The target is a DUF1845 domain-containing protein from Vibrio: MIEVSRVLELLLKGTHICQWAHPKAHKTITDEQQKIKMALSFHDLRLYQTERSGTYYVVYKNINSATGASIRKQQTEIHTALRPIVALIALISETTHSDSVITAGSEFSATRFSDHVTNSASATEKLNTICKHPSVKRKKNLSTISDKSRLVIDFMVRHGLIVLAHTEREIYQVTGRIDYIYATLNFLDERIDIVSQADSEQQQQGLF

The starting nanobody, numbered sequentially along its chain: EVQLVESGGGLVQAGGSLRLSCVASGIKRISLLMAWYRQPPGNERDWVATILLDSTNYADSVKGRFTVSRDNAKNTLYLQMNSLEPEDTATYYCWDFFRGIWGQGTLVTVSS

Computed backbone of the complex, before any changes:
């Protein structure tokens, strides 16, 4: 069982709590939602739950809040890495059979991913481009597809986008953080297209 | 009301080409994440192609033959279908992921 105080620590660090990445914390929030919401209100924070996966994360009421600093830092890191994240989502989706869109709870095999890249010149070029992005690349150059595949999987784990679901088979599950990625993309699209229209709501605070 | 309307379907001989259109109305522009699906007669709906930002993905059965694209100024999603095979016979649907809406479909029949 996960204590409410531990859940609050995760939320205040900007963690996106979903049933795949943090199942015990997710259950605690669901069972103690009013207690969590009240505690967050004392920090000028609000609990947000995504519609698609039921993933919880906090948004700040005031963008200058000192308690929001860790949240803003994490959101900035995701926004800086947005292009390689989207390219990786698209590349992983090439390994799925009947599901066109990667969503929270989607699974993929690291082995099938590496095999796909090895057997496709287009996928190899996409992987090479992703690995050159400053948010992704390591200090030393990587020469094999196997090393590059490991690099991008580790990158996705580091950003909380996937978790290892089956160690021996190297099967990963996509976390509920992907809802934030998609919401960020949708928000940017709407903001670019808006012609003197009022904001629809600042549901994705990290975009400001 | 937001609606997606597909058009461009019809009867075509094997080896032929068709271009499907999906026009959105009631919205400022189609979502950054759009897809094409198809439902062969008597079967479940199968994924065909996805466009996310500038990235496109295709089912293995259509790679190299089909191309998805969009024109944001016209609120239109396209599917260019070349080298059509009888197995491509289906009702084709467009899908707006962020809005969770489907078009009503356009029938494509590929004869041998």
């Amino acid at each position: 069982m996960i204590e409410v105080s531990r859940v609050l620590e995760l939320l205040l660090k900007g963690t996106h709590i979903c049933q795949w990445a943090h199942p015990k914390a997710h259950k605690t929030i669901t069972d103690e939602q009013q207690k969590i919401k009240m505690a967050l209100s004392f920090h000028d924070l609000r609990l947000y739950q995504t519609e698609r996966s039921g993933t919880y994360y906090v948004v700040y009421k005031n963008i200058n809040s000192a308690t929001g600093a860790s949240i803003r830092k994490q959101q900035t890191e995701i926004h800086t890495a947005l292009r390689p994240i989207v390219a990786l989502i698209a590349l992983i989706s090439e390994t799925t059979h009947s599901d066109s869109v990667i969503t929270a709870g989607s699974e993929f095999s690291a082995t099938r991913f590496s095999d796909h890249v090895t057997n496709s010149a287009s996928a190899t070029e996409k992987l090479n481009t992703i690995c050159k992005h400053p948010s992704v690349k390591r200090k030393k150059n990587l020469s094999t597809i196997s090393d590059k595949s490991r690099l991008v999987i580790d990158f996705m784990v580091r950003h909380g986008l996937i978790v290892l679901a089956h160690t021996e088979r190297e099967i990963y599950q996509v976390t509920g953080r992907i809802d934030y990625i998609y919401a960020t993309l949708n928000f940017l699209d709407e903001r670019i297209d808006i012609v003197s229209q009022a904001d629809s709501e600042q549901q994705q605070q990290g975009l400001f | 009301e937001v609606q997606l309307v597909e058009s461009g379907g019809g009867l075509v001989q094997a080896g032929g080409s068709l271009r499907l259109s999906c026009v959105a109305s009631g919205i400022k522009r189609i979502s950054l994440l759009m897809a094409w699906y198809r439902q062969p007669p008597g079967n479940e709906r199968d994924w065909v192609a996805t466009i996310l930002l500038d990235s496109t993905n295709y089912a293995d059965s259509v790679k190299g033959r089909f191309t998805v694209s969009r024109d944001n100024a016209k609120n239109t999603l396209y599917l260019q279908m070349n080298s059509l095979e009888p197995e491509d016979t289906a009702t084709y649907y467009c899908w707006d992921f962020f809005r969770g809406i489907w078009g009503q479909g356009t029938l494509v029949t590929v004869s041998s």

All structures and binding effects below are computed estimates, and none has been tested in an experiment.

## Mutant 1: T50N and F97D

Problem: The template, meaning the best design so far, is the starting nanobody. Its CDR2 Thr50 grazes target Ser100, while CDR3 Phe97 lies against target Arg52, Val101, Thr103 and Tyr182. What do T50N and F97D do?

Solution: Predicted binding is sharply reduced, and the model finds no reliable placement. Burying a charge where an aromatic ring sat is probably costly, though Asn50 may also contribute.

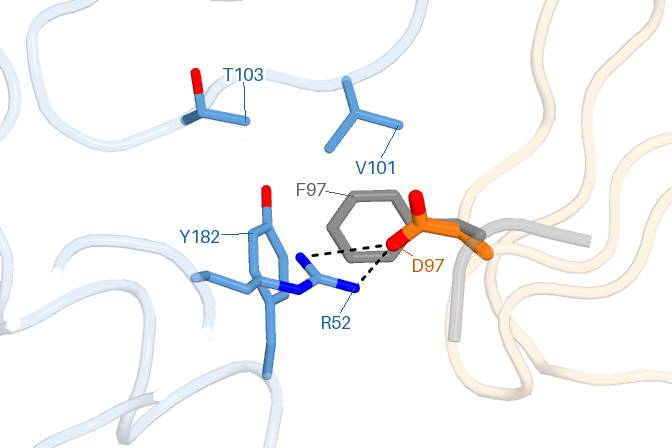
F97D beside target Arg52, Val101, Thr103 and Tyr182, with the old side chain gray, the new one orange and target residues blue. Here and below, any dashes link polar atoms that lie close in one sampled model; a bond that most other predictions lack is treated as absent in the text.

## Mutant 2: L33V and N57R

Problem: CDR1 Leu33 touches target Val101 and Tyr182. CDR2 Asn57 rests on target Ala90 and Glu94 and hydrogen-bonds to Ser93 and the Ala90 backbone. How do L33V and N57R compare?

Solution: Predicted binding is essentially unchanged, so the template stays. Arg57 reaches target Thr96 and the backbone of Ser93, Asp99 and Ser100 with hydrogen bonds, while the shorter Val33 loses Tyr182. Gains and losses may cancel.

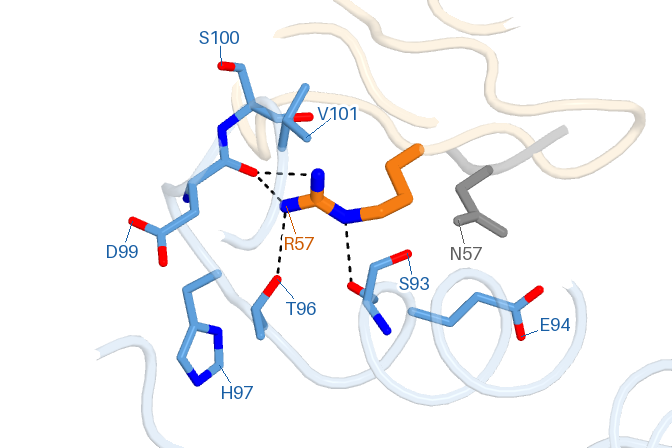
N57R with target Ser93, Glu94, Thr96, Asp99 and Ser100.

## Mutant 3: F97I

Problem: Besides its ring contacts, binder Phe97 makes a backbone hydrogen bond to target Arg52. What happens with F97I alone?

Solution: This mutant ranks far lower and has no dependable bound structure. Hydrophobicity is evidently not enough here: branched isoleucine may fit poorly where a flat ring lay.

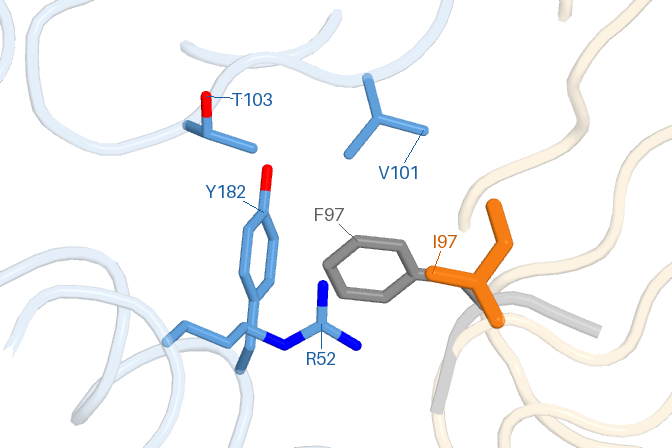
F97I among target Arg52, Val101, Thr103 and Tyr182.

## Mutant 4: I30Y, T50A and F98Y

Problem: Binder Ile30 and Thr50 only brush target Asp189 and Ser100, respectively. CDR3 Phe98 sits against target Tyr182, Leu185 and Asn186. What follows from I30Y, T50A and F98Y?

Solution: The result is a predicted loss, with an uncertain binding position. Added bulk at 30, a hydroxyl removed at 50 or one added at 98 could each be responsible.

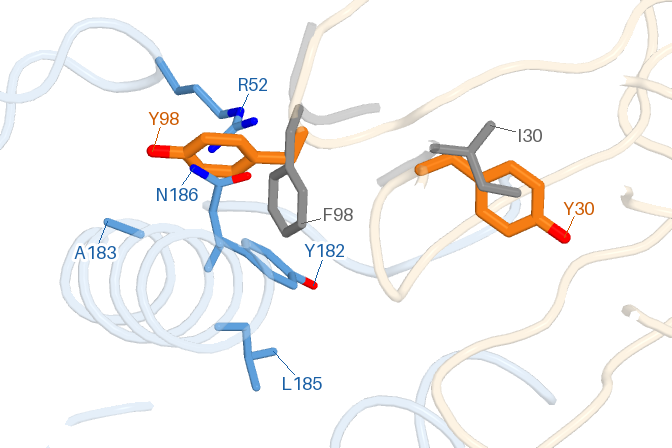
F98Y and I30Y, with target Tyr182, Ala183, Leu185 and Asn186.

## Mutant 5: L33E, L52P and F97G

Problem: Binder Leu33 and Phe97 share target Val101 and Tyr182, and CDR2 Leu52 meets target Val86. What is the effect of L33E, L52P and F97G?

Solution: The modelled interaction gets much weaker, and no convincing complex emerges. Glutamate brings charge to a hydrophobic patch, proline may distort CDR2 and glycine removes a ring, but their effects cannot be separated.

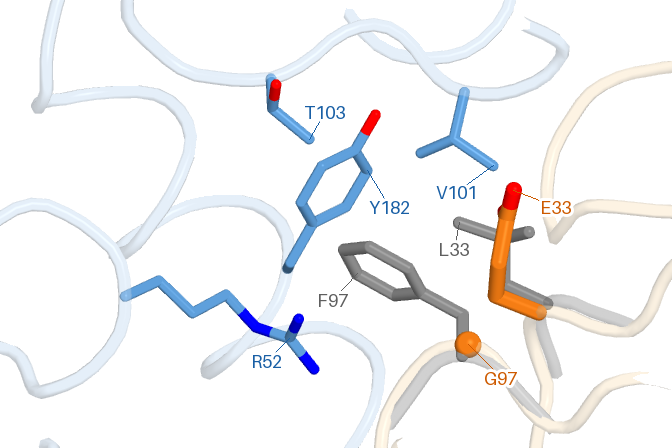
F97G and L33E overlaid on the template's pose, near target Arg52, Val101, Thr103 and Tyr182.

## Mutant 6: L32F, N57I and F97G

Problem: CDR1 Leu32 contacts target Leu185 and Asp189, binder Asn57 hydrogen-bonds to the helix bearing target Ala90, and binder Phe97 reaches target Tyr182. Where do L32F, N57I and F97G lead?

Solution: Predicted binding is improved, and this becomes the template. Phe32 settles against target Tyr182, Leu185 and Asn186. Ile57 gives up the hydrogen bonds but still covers target Ala90 and Glu94, and Gly97 keeps the backbone bond to target Arg52. The ring at 32 may take over Tyr182 from the ring lost at 97, although no replacement can be credited alone.

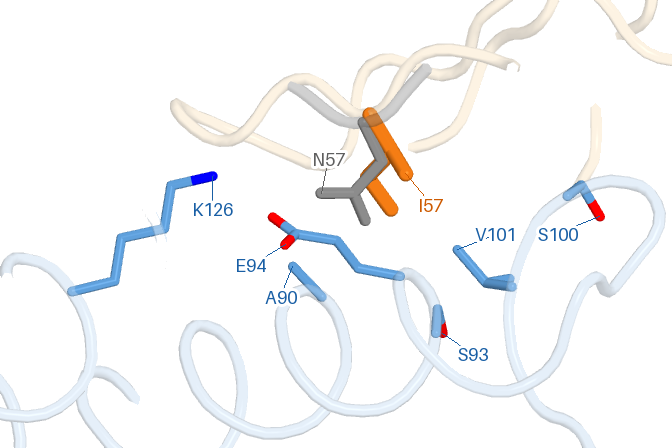
N57I beside target Ala90, Ser93 and Glu94.

## Mutant 7: G100D

Problem: The binder's CDR3 Gly100 has no lasting contact with the target. Does G100D matter?

Solution: The ranking holds about level, and the template is kept. Asp100 finds no steady partner either, which probably explains why the charge is tolerated.

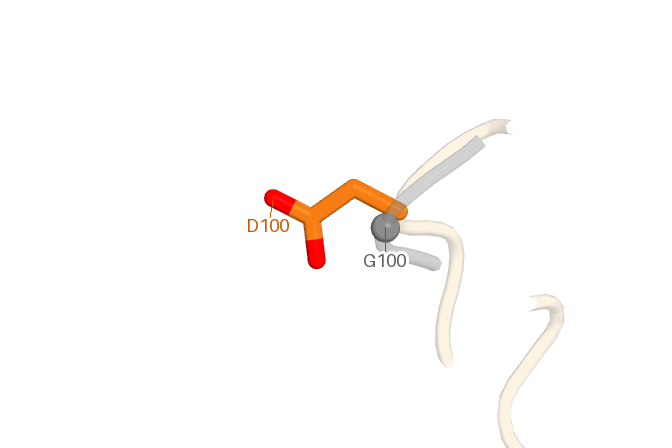
G100D, with no target residue near enough to draw.

## Mutant 8: R29K and L52I

Problem: In the template, CDR1 Arg29 lies along target Asp189 and forms a salt bridge with Asp193. Binder Leu52 touches target Val86 and Ile89. What do R29K and L52I bring?

Solution: They bring a predicted gain and are both carried forward. Lys29 bridges to both aspartates. Ile52 retains only Val86, but binder Leu53 now reaches target Ile194 and Val195, and framework Arg70 also meets Val195. Better charge pairing, a resettled CDR2 or both could account for it.

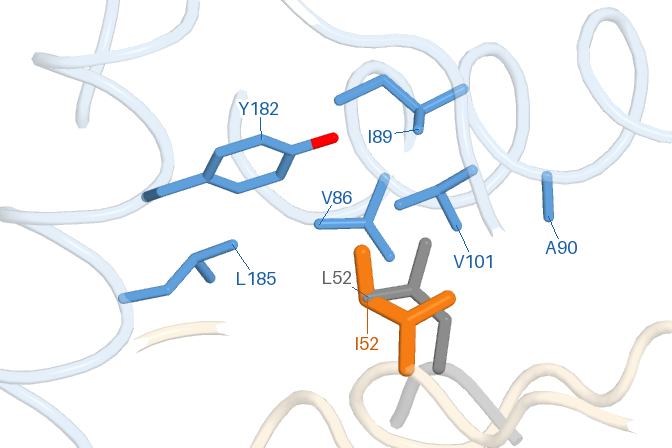
L52I with target Val86, Ile89 and Ala90.

## Mutant 9: T50H

Problem: Binder Thr50 now nestles against target Ser100 and hydrogen-bonds to its backbone. How does T50H fare?

Solution: Predicted binding falls steeply. His50 touches target Ser100 and Val101, and its hydrogen bond moves to the Val101 backbone. The contacts alone do not explain such a drop, but the ring may be too bulky beside this loop.

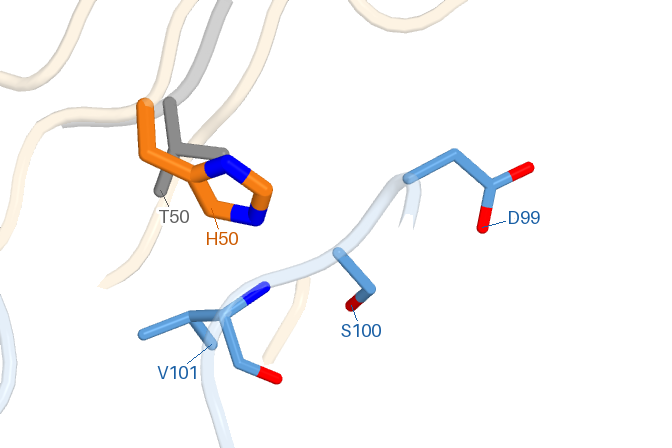
T50H next to target Asp99, Ser100 and Val101.

## Mutant 10: I57L and F98L

Problem: Binder Ile57 spans target Ala90, Ser93 and Glu94. Binder Phe98 covers target Tyr182, Ala183 and Asn186, with a backbone bond to Arg52. What comes of I57L and F98L?

Solution: The mutant ranks far below the template. Leu57 loses Glu94, and Leu98 keeps only Asn186. The missing ring is the likelier cause, since leucine covers less of the helix, but neither replacement is tested alone.

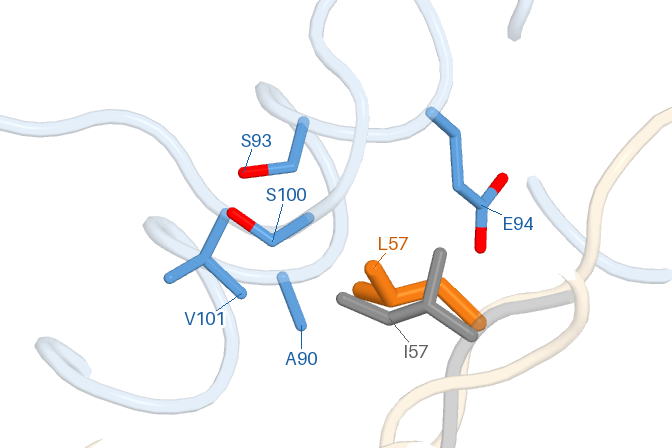
I57L with target Ala90, Ser93 and Glu94.

## Mutant 11: L53F, D54N and I57R

Problem: In CDR2, Leu53 touches target Val86, Ile194 and Val195, Asp54 meets target Ala198, and Ile57 lies on the helix at target Ala90. What happens with L53F, D54N and I57R?

Solution: A large predicted loss follows, and the binder's placement becomes unreliable. Arg57 was tolerated in mutant 2, on another template, so crowding by Phe53 or the lost charge at 54 may matter more.

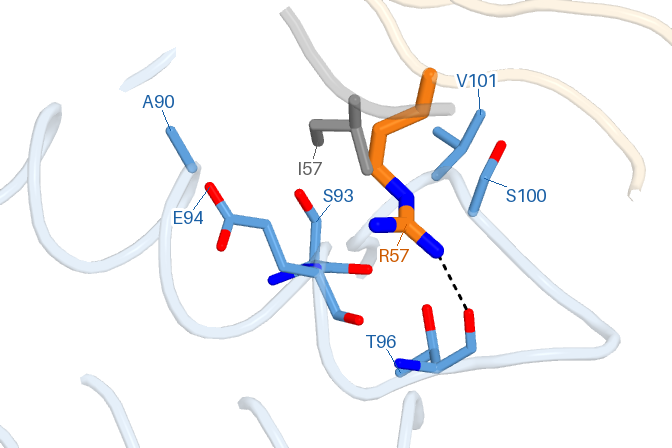
I57R near target Ala90, Ser93, Glu94 and Thr96.

## Mutant 12: L33V and G97W

Problem: Binder Leu33 touches target Val101, and binder Gly97 offers only its backbone bond to target Arg52. How do L33V and G97W change things?

Solution: The modelled interaction gets weaker. Val33 keeps Val101, while Trp97 fills the former Phe97 site and hydrogen-bonds to target Ser100. However, the binder shifts, breaking its Lys29 salt bridge to target Asp189 and its Thr50 bond to target Ser100. With Phe32 already at target Tyr182, another large ring may cost more than it adds.

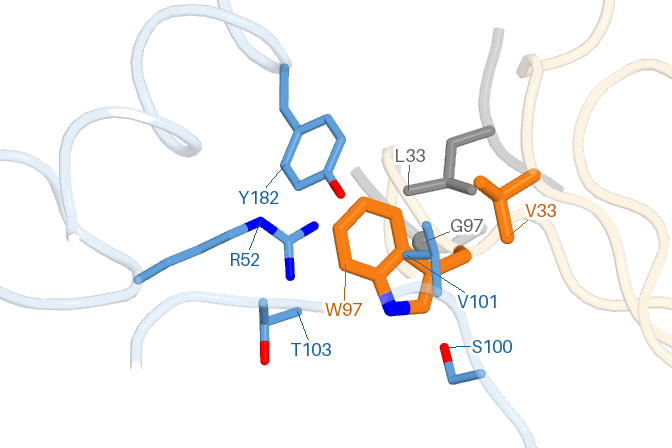
G97W and L33V with target Arg52, Ser100, Val101, Thr103 and Tyr182.

## Mutant 13: A35T

Problem: Ala35, at the end of CDR1, is in marginal contact with target Ser100. What does A35T do?

Solution: Predicted binding hardly moves, and Ala35 stays. Thr35 is just as peripheral. Binder Tyr37 and Trp47 gain interactions with target Asp99 while binder Thr50 loses its hydrogen bond, apparently an even trade.

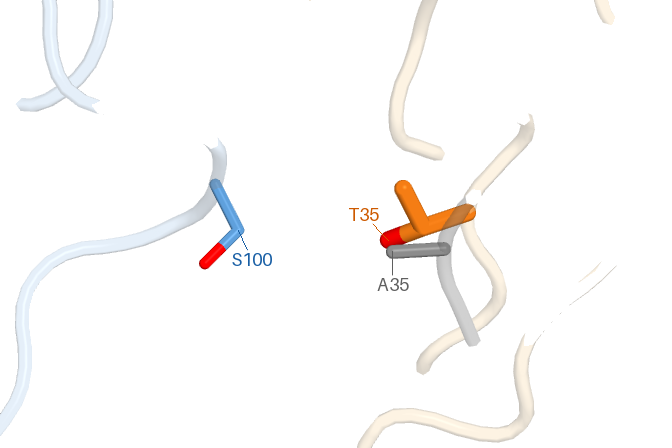
A35T beside target Ser100.

## Mutant 14: S55F

Problem: CDR2 Ser55 skims target Val86, Ala87 and Ala90. What is the effect of S55F?

Solution: This mutant ranks higher and becomes the template. Phe55 lies against all three residues and target Arg83. Small alanine side chains leave an open, nonpolar face on the helix, which a ring probably covers better than serine can.

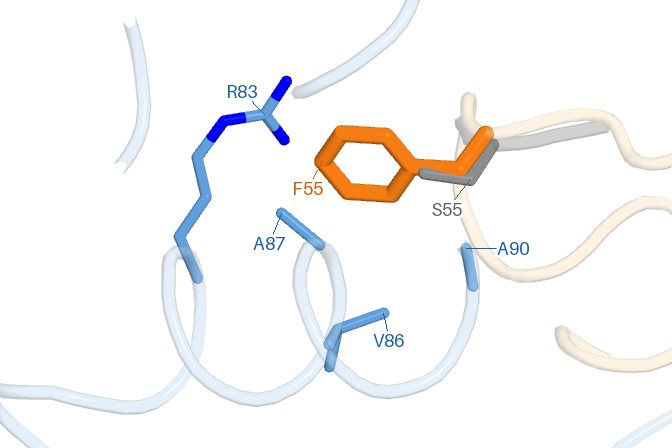
S55F with target Arg83, Val86, Ala87 and Ala90.

## Mutant 15: I30V, I52T and R99Y

Problem: Binder Ile52 rests on target Val86. Binder Ile30 is at the fringe of target Asp189, as CDR3 Arg99 is of target Asn186 and Glu190. How do I30V, I52T and R99Y rank?

Solution: They rank much lower, without a trustworthy bound pose. Polar threonine may suit Val86 poorly, and removing arginine may forfeit attraction to an acidic surface. The cause remains unresolved.

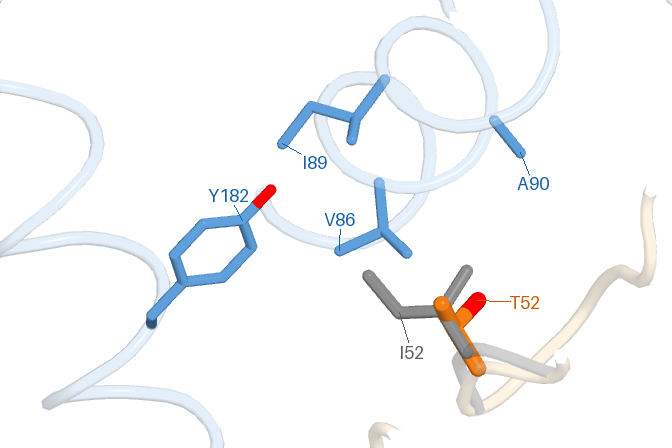
I52T overlaid on the template's pose, near target Val86, Ile89, Ala90 and Tyr182.

## Mutant 16: I30A and W95F

Problem: Binder Ile30 makes little contact with target Asp189, and CDR3 Trp95 leans on target Ser100. What follows from I30A and W95F?

Solution: There is no clear change in predicted binding, so neither is adopted. Ala30 remains marginal and Phe95 only grazes target Val101. Binder Leu33 regains target Tyr182 as binder Thr50 loses its hydrogen bond. Neither large side chain seems essential.

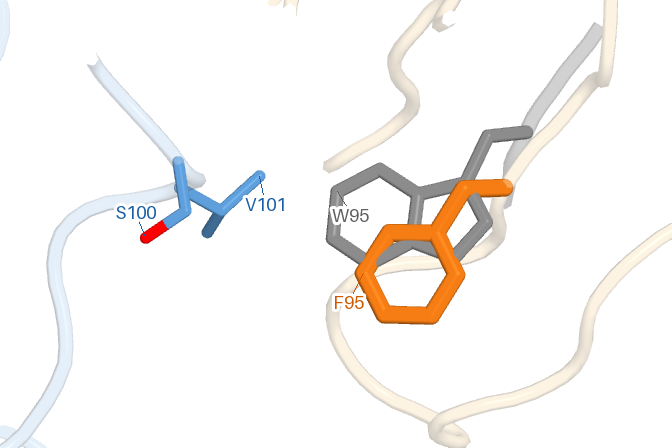
W95F with target Ser100 and Val101.

## Mutant 17: F32L, D54N and R99Y

Problem: Binder Phe32 covers target Tyr182, Leu185 and Asn186. Binder Asp54 now pairs with target Arg83, though it also sits near Asp199, and binder Arg99 borders target Glu190. What do F32L, D54N and R99Y do?

Solution: Predicted binding is greatly reduced. Leu32 falls back to target Leu185 and Asp189, Asn54 loses the salt bridge, and Tyr99 only brushes target Asn186. Binder Lys29 also loses both salt bridges. Giving up the ring at 32 may unsettle CDR1, but D54N and R99Y each appeared in an earlier large loss too.

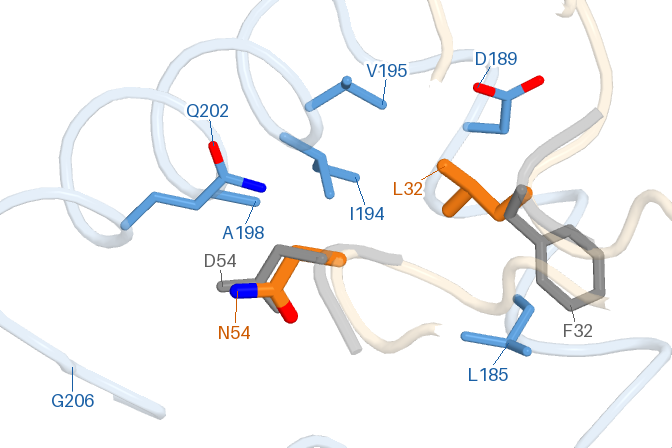
F32L and D54N with target Leu185, Asp189, Ala198 and Gln202.

## Mutant 18: L53I and F55K

Problem: Binder Leu53 contacts target Val86, Leu185 and Ile194, and binder Phe55 stretches from target Arg83 to Ala90. How do L53I and F55K compare?

Solution: The mutant ranks about level with the template, which is retained. Ile53 trades Leu185 for target Val195 and Phe208. Lys55 keeps Ala87 and Ala90, presumably through its hydrocarbon stem, while binder Asp54 loses its salt bridge. New contacts at 53 may offset these losses.

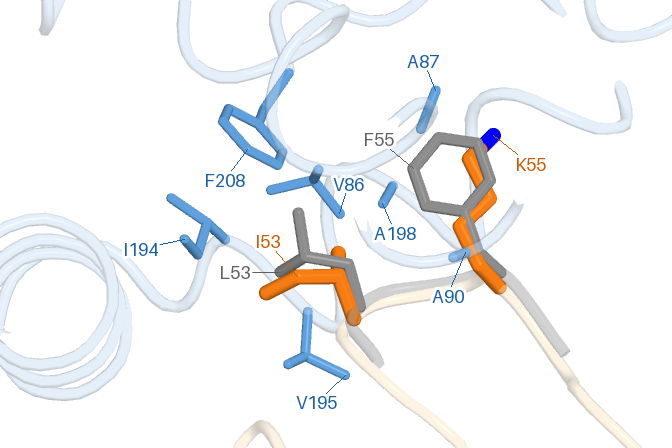
L53I and F55K with target Val86, Ala87, Ala90, Ile194, Val195 and Phe208.

## The final design

Mutant 14 is the best overall, carrying R29K, L32F, L52I, S55F, N57I and F97G. It ranks far above the starting nanobody, and its interface is modelled with confidence.

Its sequence: EVQLVESGGGLVQAGGSLRLSCVASGIKKISFLMAWYRQPPGNERDWVATIILDFTIYADSVKGRFTVSRDNAKNTLYLQMNSLEPEDTATYYCWDGFRGIWGQGTLVTVSS

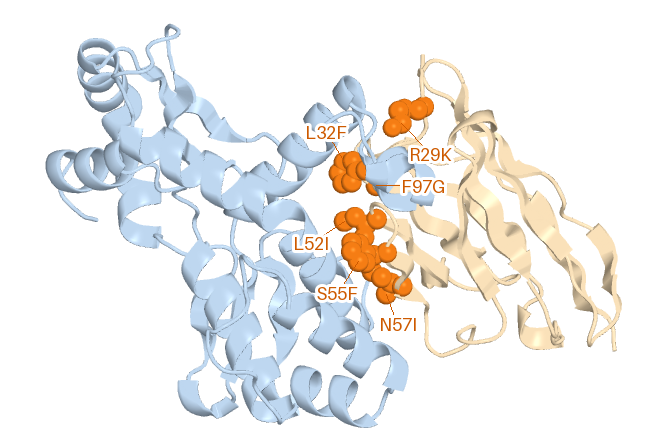
The final complex, with the target pale blue, the binder pale orange and the side chains that differ from the start as orange spheres.

## What this target wants

The predictions favor nonpolar cover on two helical surfaces. Binder Phe32 and Phe98 serve the face around target Tyr182 and Asn186, and mutants with leucine at either position rank far lower. Binder Ile52, Leu53, Phe55 and Ile57 line the helix from target Arg83 to Glu94, with Leu53 also reaching Ile194. Phe55 is the only gain traced to a single replacement, though lysine there is tolerated alongside Ile53.

Around these, the models favor a positive residue at binder position 29 for target Asp189 and Asp193, a small threonine at 50 beside target Ser100, and a backbone hydrogen bond from 97 to target Arg52. Position 97 appears to depend on context: phenylalanine suits the starting design, while glycine works alongside Phe32 and Ile57.

The clearest replacements to avoid are histidine at 50 and isoleucine at 97, each a large predicted loss alone. Combined replacements also argue, less firmly, against acids at 33 or 97, proline or threonine at 52, asparagine at 54 and tyrosine at 99. Trimming position 30 or 95, threonine at 35 and aspartate at 100 make little predicted difference.